# A helical minibinder against the methyltransferase RsmD

The target was RsmD, the bacterial enzyme that methylates guanine 966 of 16S ribosomal RNA.

Target sequence: MRVTGGMVKGHRLIKIKGPHIRPTADMVRNSIFNILGQTLTGVTVLDLFAGTGSLGIECLSRGAKRAVFIDNSRRALAIIKKNLTICGLEELSMVVREQLPKGLSRIRNLGCGQFDLVFIDPPYGKGYIEPTMNKLVESVLLTHDAMVVAESSTSANDPLPCKIPYFRLQQTRSYGSTVIGFYSSHGGIVT

Starting sequence of the 63-residue minibinder: MMTRKERIEDKAEEFSRLLAYYGELKEILQKKGKLTEFRKGTLKGIEKRMAELIEYFKKEAKK

The two are predicted to dock like this:
């Protein structure tokens, strides 16, 4: 697993091993970022269920202003910190241990501000996607024009939401059994 | 539904995590002599939230 673009392209990342864990392929990550754009200059990033941190690190490599990485696994957090050190990206980063989605209410309290780009890459089949999107709005974590990128599988147990308040599903992409949804948000503004 | 005890325990867990983040940022400041604007903002948010939680615990102790 390696960084596919930007200023640290080609750096090898430490991965989380497990019999049931398949990290997003380098080609799938590169394809996601082709859709998001060549540069993310000034973008603030929230990497939820961050795992190795590969998605947030790709953003930083491509010019993102800062990234916050959240996972509940102490092993994942240690790997994220090592990968940030390998890439020299620590000073643009905050690594946070929280249970998701409920712990999102605590993220607001860290003074990290709101986010322009959010990744939701939870364990499949646990029903985390829609509650996490709802919690992002409830916790006021999204900027006005925020984009949410959610990953699921073709399993019927955890489909991407097609109709969800404050979001519009702009497009989907399929890579084998992996489905990626790109959502625009109007939930970052509370009037 | 959370009981009073569960709510206090939840906030105590939050405080413990905030204290760990506070220590990490203070260690960075000690070693490098400065924080980025991002890290300064985070430190400020952590300090504010810890103060709020201390007041919460004081109130709960009086009940």

The site on RsmD combined strands, loops and helices. Met94, Val96 and Leu110 formed a nonpolar patch, bordered by the acidic loop residues Glu90 and Glu91 and by a helix bearing Arg106 and Asn109. The binder presented two helices and their connecting loop to this surface.

Each step altered the working design, meaning the best design up to that point. All structures and binding effects described here were predicted by computation, and none was measured.

## 1. Isoleucine 46 to serine

The isoleucine 46 to serine variant was predicted to bind far more weakly than the starting design. Ile46, in the binder's second helix, only grazed the target's Asn109 and Leu110, yet serine left the binder without a reliable placement. The small polar residue may have removed packing that supported the binder's own fold. Isoleucine was retained.

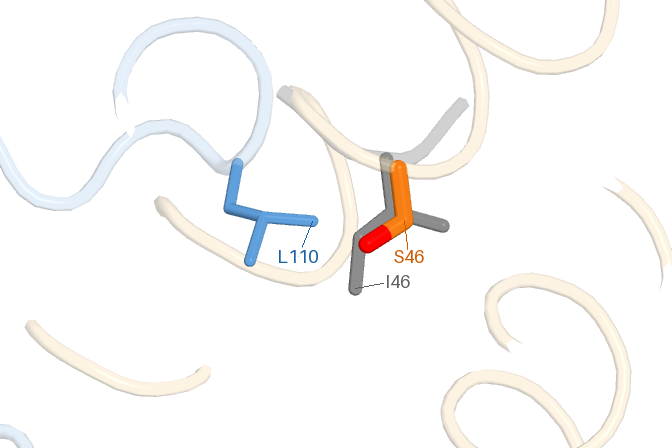
Isoleucine 46 to serine, with the old side chain in gray, the new one in orange and the target's Leu110 in blue. In every panel, a dashed line is a polar contact in that particular model; the description keeps to bonds found in a majority of the models.

## 2. Phenylalanine 38 to isoleucine

The predicted effect of changing phenylalanine 38 to isoleucine was much weaker binding. From the second helix, the ring had rested against the target's Arg66, Leu92, Ser93, Met94 and Cys112. The variant gave no convincing complex, suggesting that a smaller, branched hydrocarbon could not cover the same surface. Phenylalanine stayed.

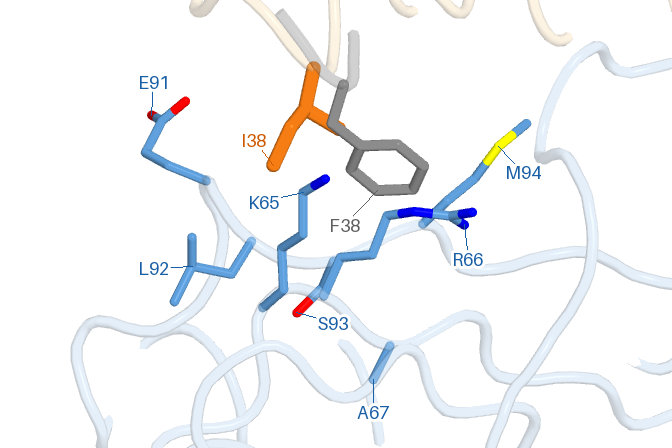
Phenylalanine 38 to isoleucine, among target residues including Arg66, Leu92, Ser93 and Met94.

## 3. Isoleucine 46 to leucine

With isoleucine 46 changed to leucine, predicted binding deteriorated sharply, and the substitution was dropped. As with serine, the binder's position became uncertain. Leucine preserves size and nonpolar character, so isoleucine's particular shape probably mattered. Its light contact with the target's Asn109 and Leu110 did not explain so large a loss.

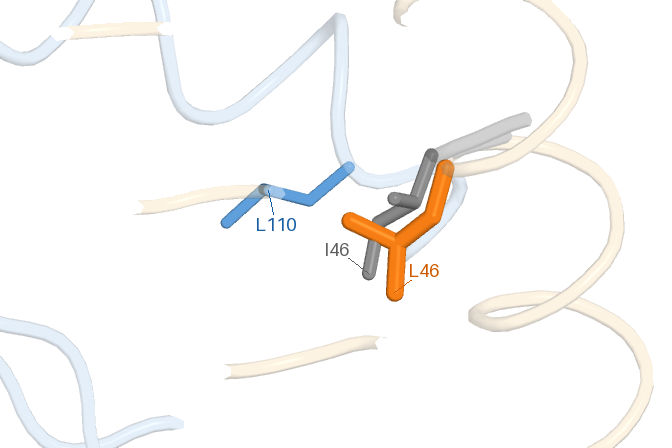
Isoleucine 46 to leucine, beside the target's Leu110.

## 4. Arginine 49 to glutamine

The modelled grip of the arginine 49 to glutamine variant was far looser than before. Arg49, further along the second helix, had lain against the target's Asn109, and no dependable arrangement emerged without it. Glutamine is shorter and uncharged, and either difference could have been responsible. The starting design remained the working design.

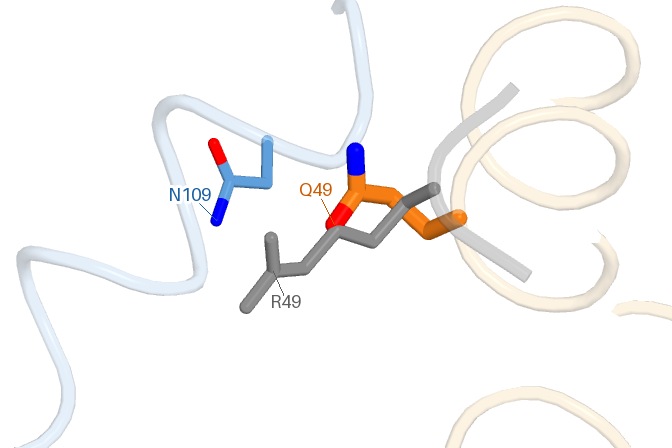
Arginine 49 to glutamine, beside the target's Asn109.

## 5. Arginine 39 to lysine

The arginine 39 to lysine variant was expected to bind more strongly than the working design. Arg39, in the second helix, had leaned on the target's Glu91 and hydrogen-bonded to the backbone of Glu90. Lysine preserved these contacts and added a hydrogen bond to the backbone of the target's Ser93. Its compact charged tip may have fitted better among the backbone oxygens. The substitution was carried forward.

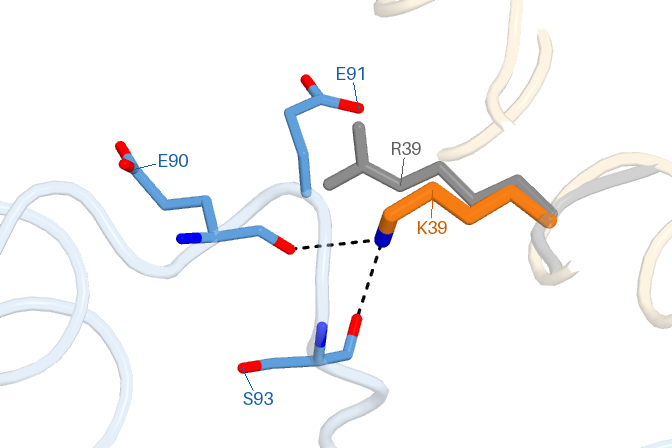
Arginine 39 to lysine, with the target's Glu90, Glu91 and Ser93.

## 6. Tyrosine 21 to phenylalanine

The computed effect of changing tyrosine 21 to phenylalanine was much weaker binding. From the first helix, Tyr21 had covered the target's Met94, Val96 and Leu110 while hydrogen-bonding to the backbone of Arg97. Removing only the hydroxyl left no trustworthy complex, which suggested that this bond fixed the ring on the nonpolar patch. Tyrosine was kept.

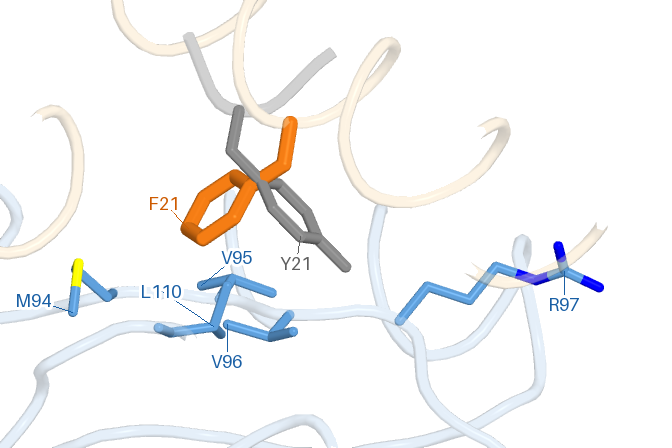
Tyrosine 21 to phenylalanine, with the target's Met94, Val95, Val96, Arg97 and Leu110.

## 7. Lysine 39 to threonine

On changing lysine 39 to threonine, predicted binding deteriorated greatly, and the binder could no longer be placed with confidence. Short and neutral, threonine presumably could not reach the target backbone at Glu90 and Ser93 as lysine had. The working design kept Lys39.

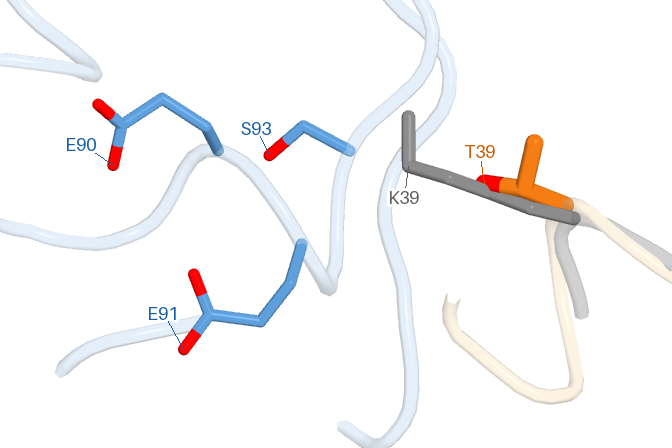
Lysine 39 to threonine, with the target's Glu90, Glu91 and Ser93.

## 8. Aspartate 10 to proline

The predicted grip of the aspartate 10 to proline variant was looser than before. Asp10, in the first helix, had made a salt bridge and a backbone hydrogen bond with the target's Arg106, whereas proline made no lasting contact. Proline can also distort a helix, but the lost charge pairing offered the simpler explanation. The variant was set aside.

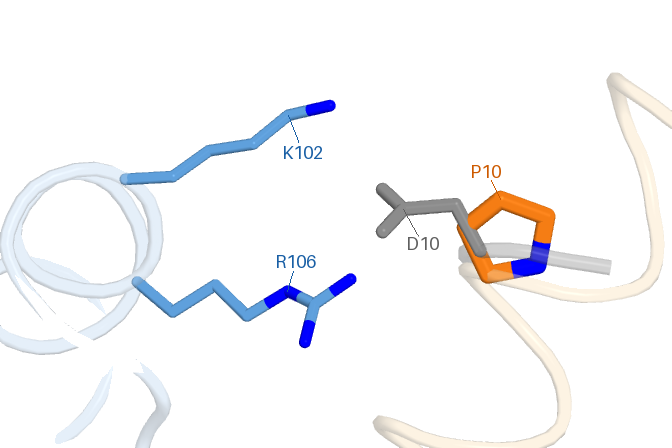
Aspartate 10 to proline, near the target's Lys102 and Arg106.

## 9. Threonine 42 to valine

The threonine 42 to valine variant was predicted to bind more strongly than the working design. At this second-helix position, both residues sat against the target's Met94, so no new contact explained the gain. Valine has a methyl group where threonine has a hydroxyl, which probably suited the nonpolar methionine better. Val42 joined Lys39 in the working design.

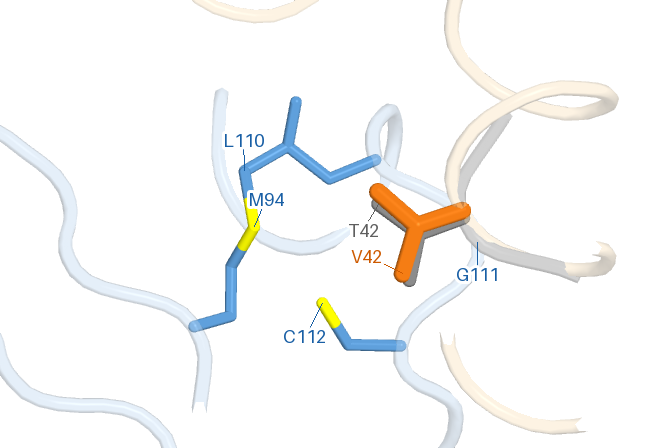
Threonine 42 to valine, with the target's Met94, Leu110, Gly111 and Cys112.

## 10. Phenylalanine 38 to arginine

The expected effect of changing phenylalanine 38 to arginine was far weaker binding, and no well-defined complex was obtained. The substitution put a flexible, positive side chain where the ring had met the target's Arg66, Leu92 and Met94. Repulsion from Arg66 was possible, but neutral isoleucine had also fared badly, pointing to loss of the ring as the shared cause. The binder kept Phe38.

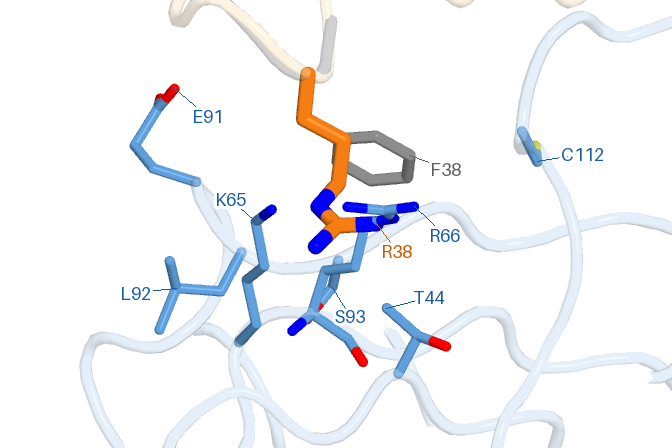
Phenylalanine 38 to arginine, with the variant laid onto the earlier design's pose near the target's Arg66, Leu92, Ser93 and Cys112.

## 11. Glycine 45 to alanine

With glycine 45 changed to alanine, modelled binding improved over the working design. Gly45, in the second helix, had only skimmed the target's Asn109, Leu110 and Gly111, whereas alanine settled against Leu110. The added methyl group plausibly filled a small gap and may also have steadied the helix. Ala45 was adopted.

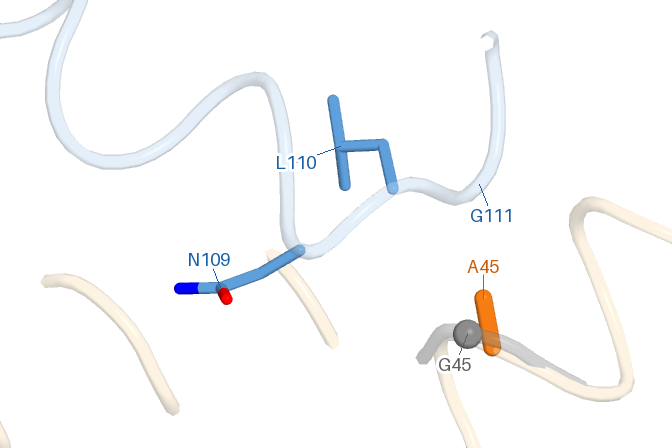
Glycine 45 to alanine, facing the target's Asn109, Leu110 and Gly111.

## 12. Alanine 20 to glutamate

The computed grip of the alanine 20 to glutamate variant was about as tight as before. Ala20, in the first helix, had no persistent partner. Glutamate formed a salt bridge with the target's Arg74, and the binder's Glu13 gained one with the target's Arg106. These pairings may only have repaid the cost of drawing charges away from water. Alanine was retained.

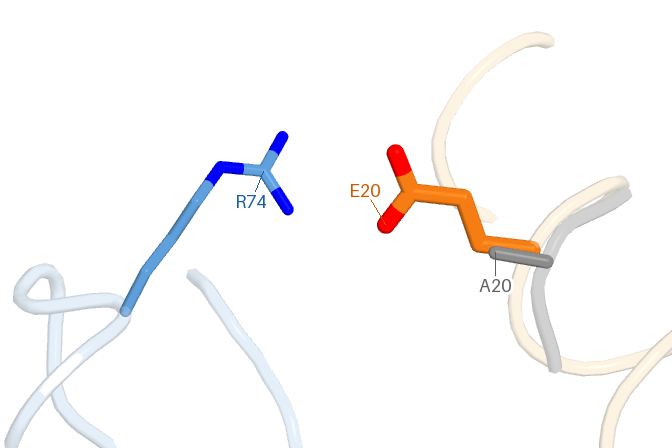
Alanine 20 to glutamate, with the target's Arg74.

## 13. Lysine 39 to glutamine

The lysine 39 to glutamine variant was expected to bind more weakly than the working design. Glutamine merely brushed the target's Glu90 and Glu91, without lysine's hydrogen bonds to the backbone. Together with the arginine and threonine results, this suggested a need for both reach and positive charge. Lysine stayed.

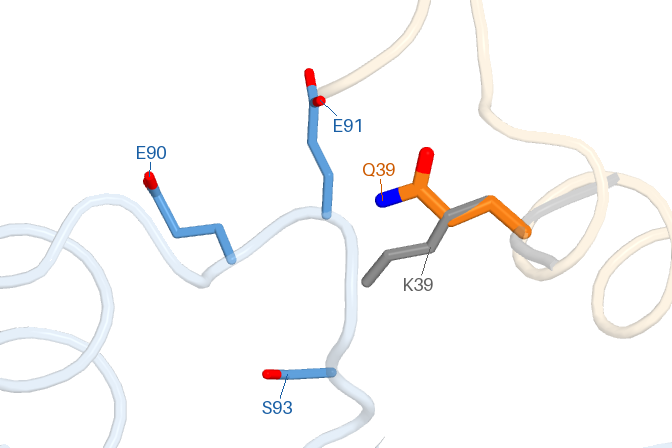
Lysine 39 to glutamine, with the target's Glu90, Glu91 and Ser93.

## 14. Aspartate 10 to glutamine

The predicted effect of changing aspartate 10 to glutamine was much weaker binding, so aspartate remained. Like proline, glutamine lost the link to the target's Arg106 and found no other stable partner. Since glutamine suits helices, the missing negative charge seemed the common factor. The contacts did not explain why it fared worse than proline.

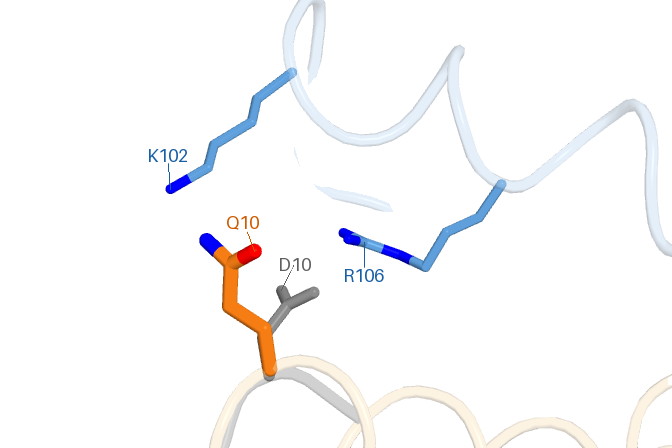
Aspartate 10 to glutamine, near the target's Lys102 and Arg106.

## 15. Glutamate 14 to glutamine

On changing glutamate 14 to glutamine, computed binding deteriorated relative to the working design. At this first-helix position, both residues lay against the target's Arg106 and hydrogen-bonded to Asn109. With the contacts unchanged, the loss may have reflected reduced electrostatic attraction to the arginine. Glutamate was kept.

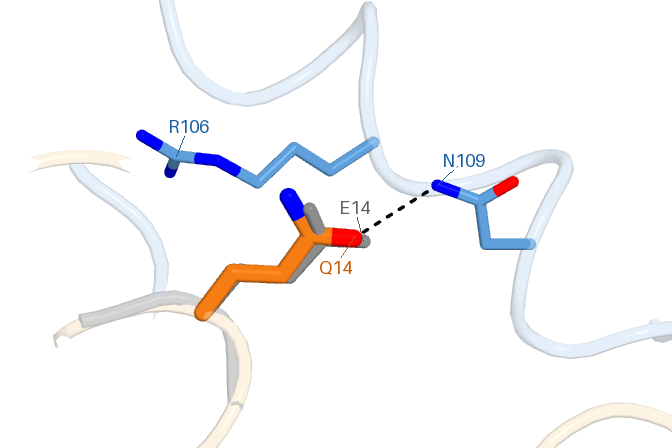
Glutamate 14 to glutamine, with the target's Arg106 and Asn109.

## 16. Glutamate 14 to methionine

The modelled grip of the glutamate 14 to methionine variant was far looser than before. Methionine still touched the target's Arg106 but lost the hydrogen bond to Asn109. Elsewhere, the binder's Arg49 gained a hydrogen bond to that asparagine, and its Asp10 lost the backbone bond to Arg106. Removing both charge and hydrogen bonding at position 14 plausibly cost more than removing charge alone. The substitution was discarded.

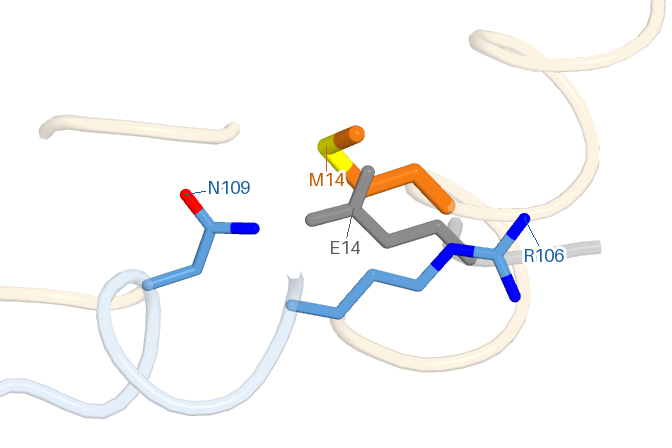
Glutamate 14 to methionine, with the target's Arg106 and Asn109.

## 17. Glutamate 13 to tyrosine and threonine 36 to serine

The variant combining glutamate 13 to tyrosine with threonine 36 to serine was predicted to bind more strongly than the working design. In the first helix, Glu13 had scarcely reached the target's Arg106, whereas tyrosine lay against it, as aromatic rings often do with arginine. In the binder's loop, Ser36 kept threonine's contact with the target's Glu91 and added a hydrogen bond to its backbone.

Meanwhile, the binder's Asp10 lost its backbone hydrogen bond to Arg106. The binder's Arg17 lost its bond to the backbone of the target's Arg97, but was also relieved of a close approach to the positive Arg106. Both substitutions were kept, although neither could be credited separately.

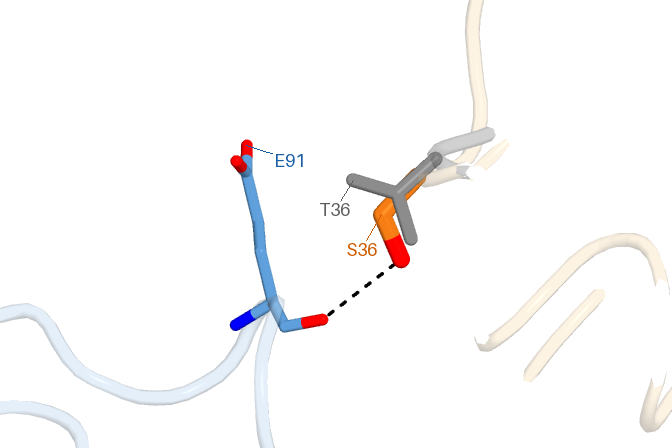
Threonine 36 to serine, beside the target's Glu91.

## The resulting design and what the target favored

The best design overall carried Tyr13, Ser36, Lys39, Val42 and Ala45, and its predicted binding was far better than that of the starting design.

Final sequence: MMTRKERIEDKAYEFSRLLAYYGELKEILQKKGKLSEFKKGVLKAIEKRMAELIEYFKKEAKK

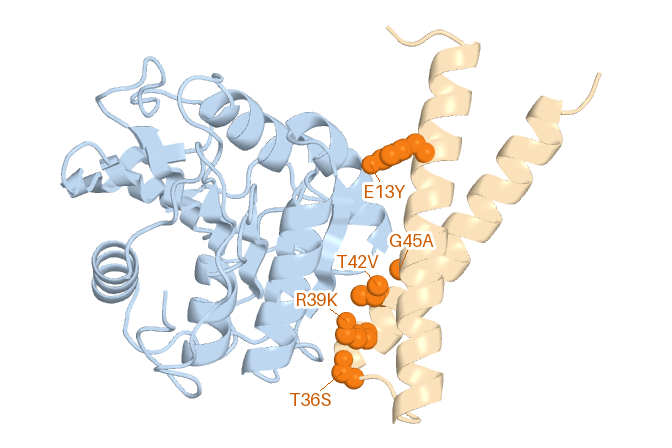
The whole final complex, with the target in pale blue, the binder in pale orange and the side chains that differ from the start as orange spheres.

The final interface was modelled with confidence. At its core, the predictions favored aromatic residues on the binder: Phe38 spread across the surface around the target's Leu92 and Met94, and Tyr21 covered the nonpolar patch while bonding to the backbone of the target's Arg97. Nearby they favored compact nonpolar side chains, with Val42 against the target's Met94, and Ala45 and Ile46 against its Leu110.

At the margins, the predictions favored acidic residues at binder positions 10 and 14 near the target's Arg106, and arginine at 49 beside its Asn109. Position 39 did best with lysine, which in the final model still bonded to the backbone of the target's Ser93. The binder's Tyr13 and Ser36 were supported only as a pair.

The predictions argued against neutralizing those acidic residues, placing a shorter neutral residue at 39, or giving up the ring at 38. Even conservative changes, such as leucine at 46 or phenylalanine at 21, carried large predicted costs, while an added salt bridge from position 20 brought no evident benefit.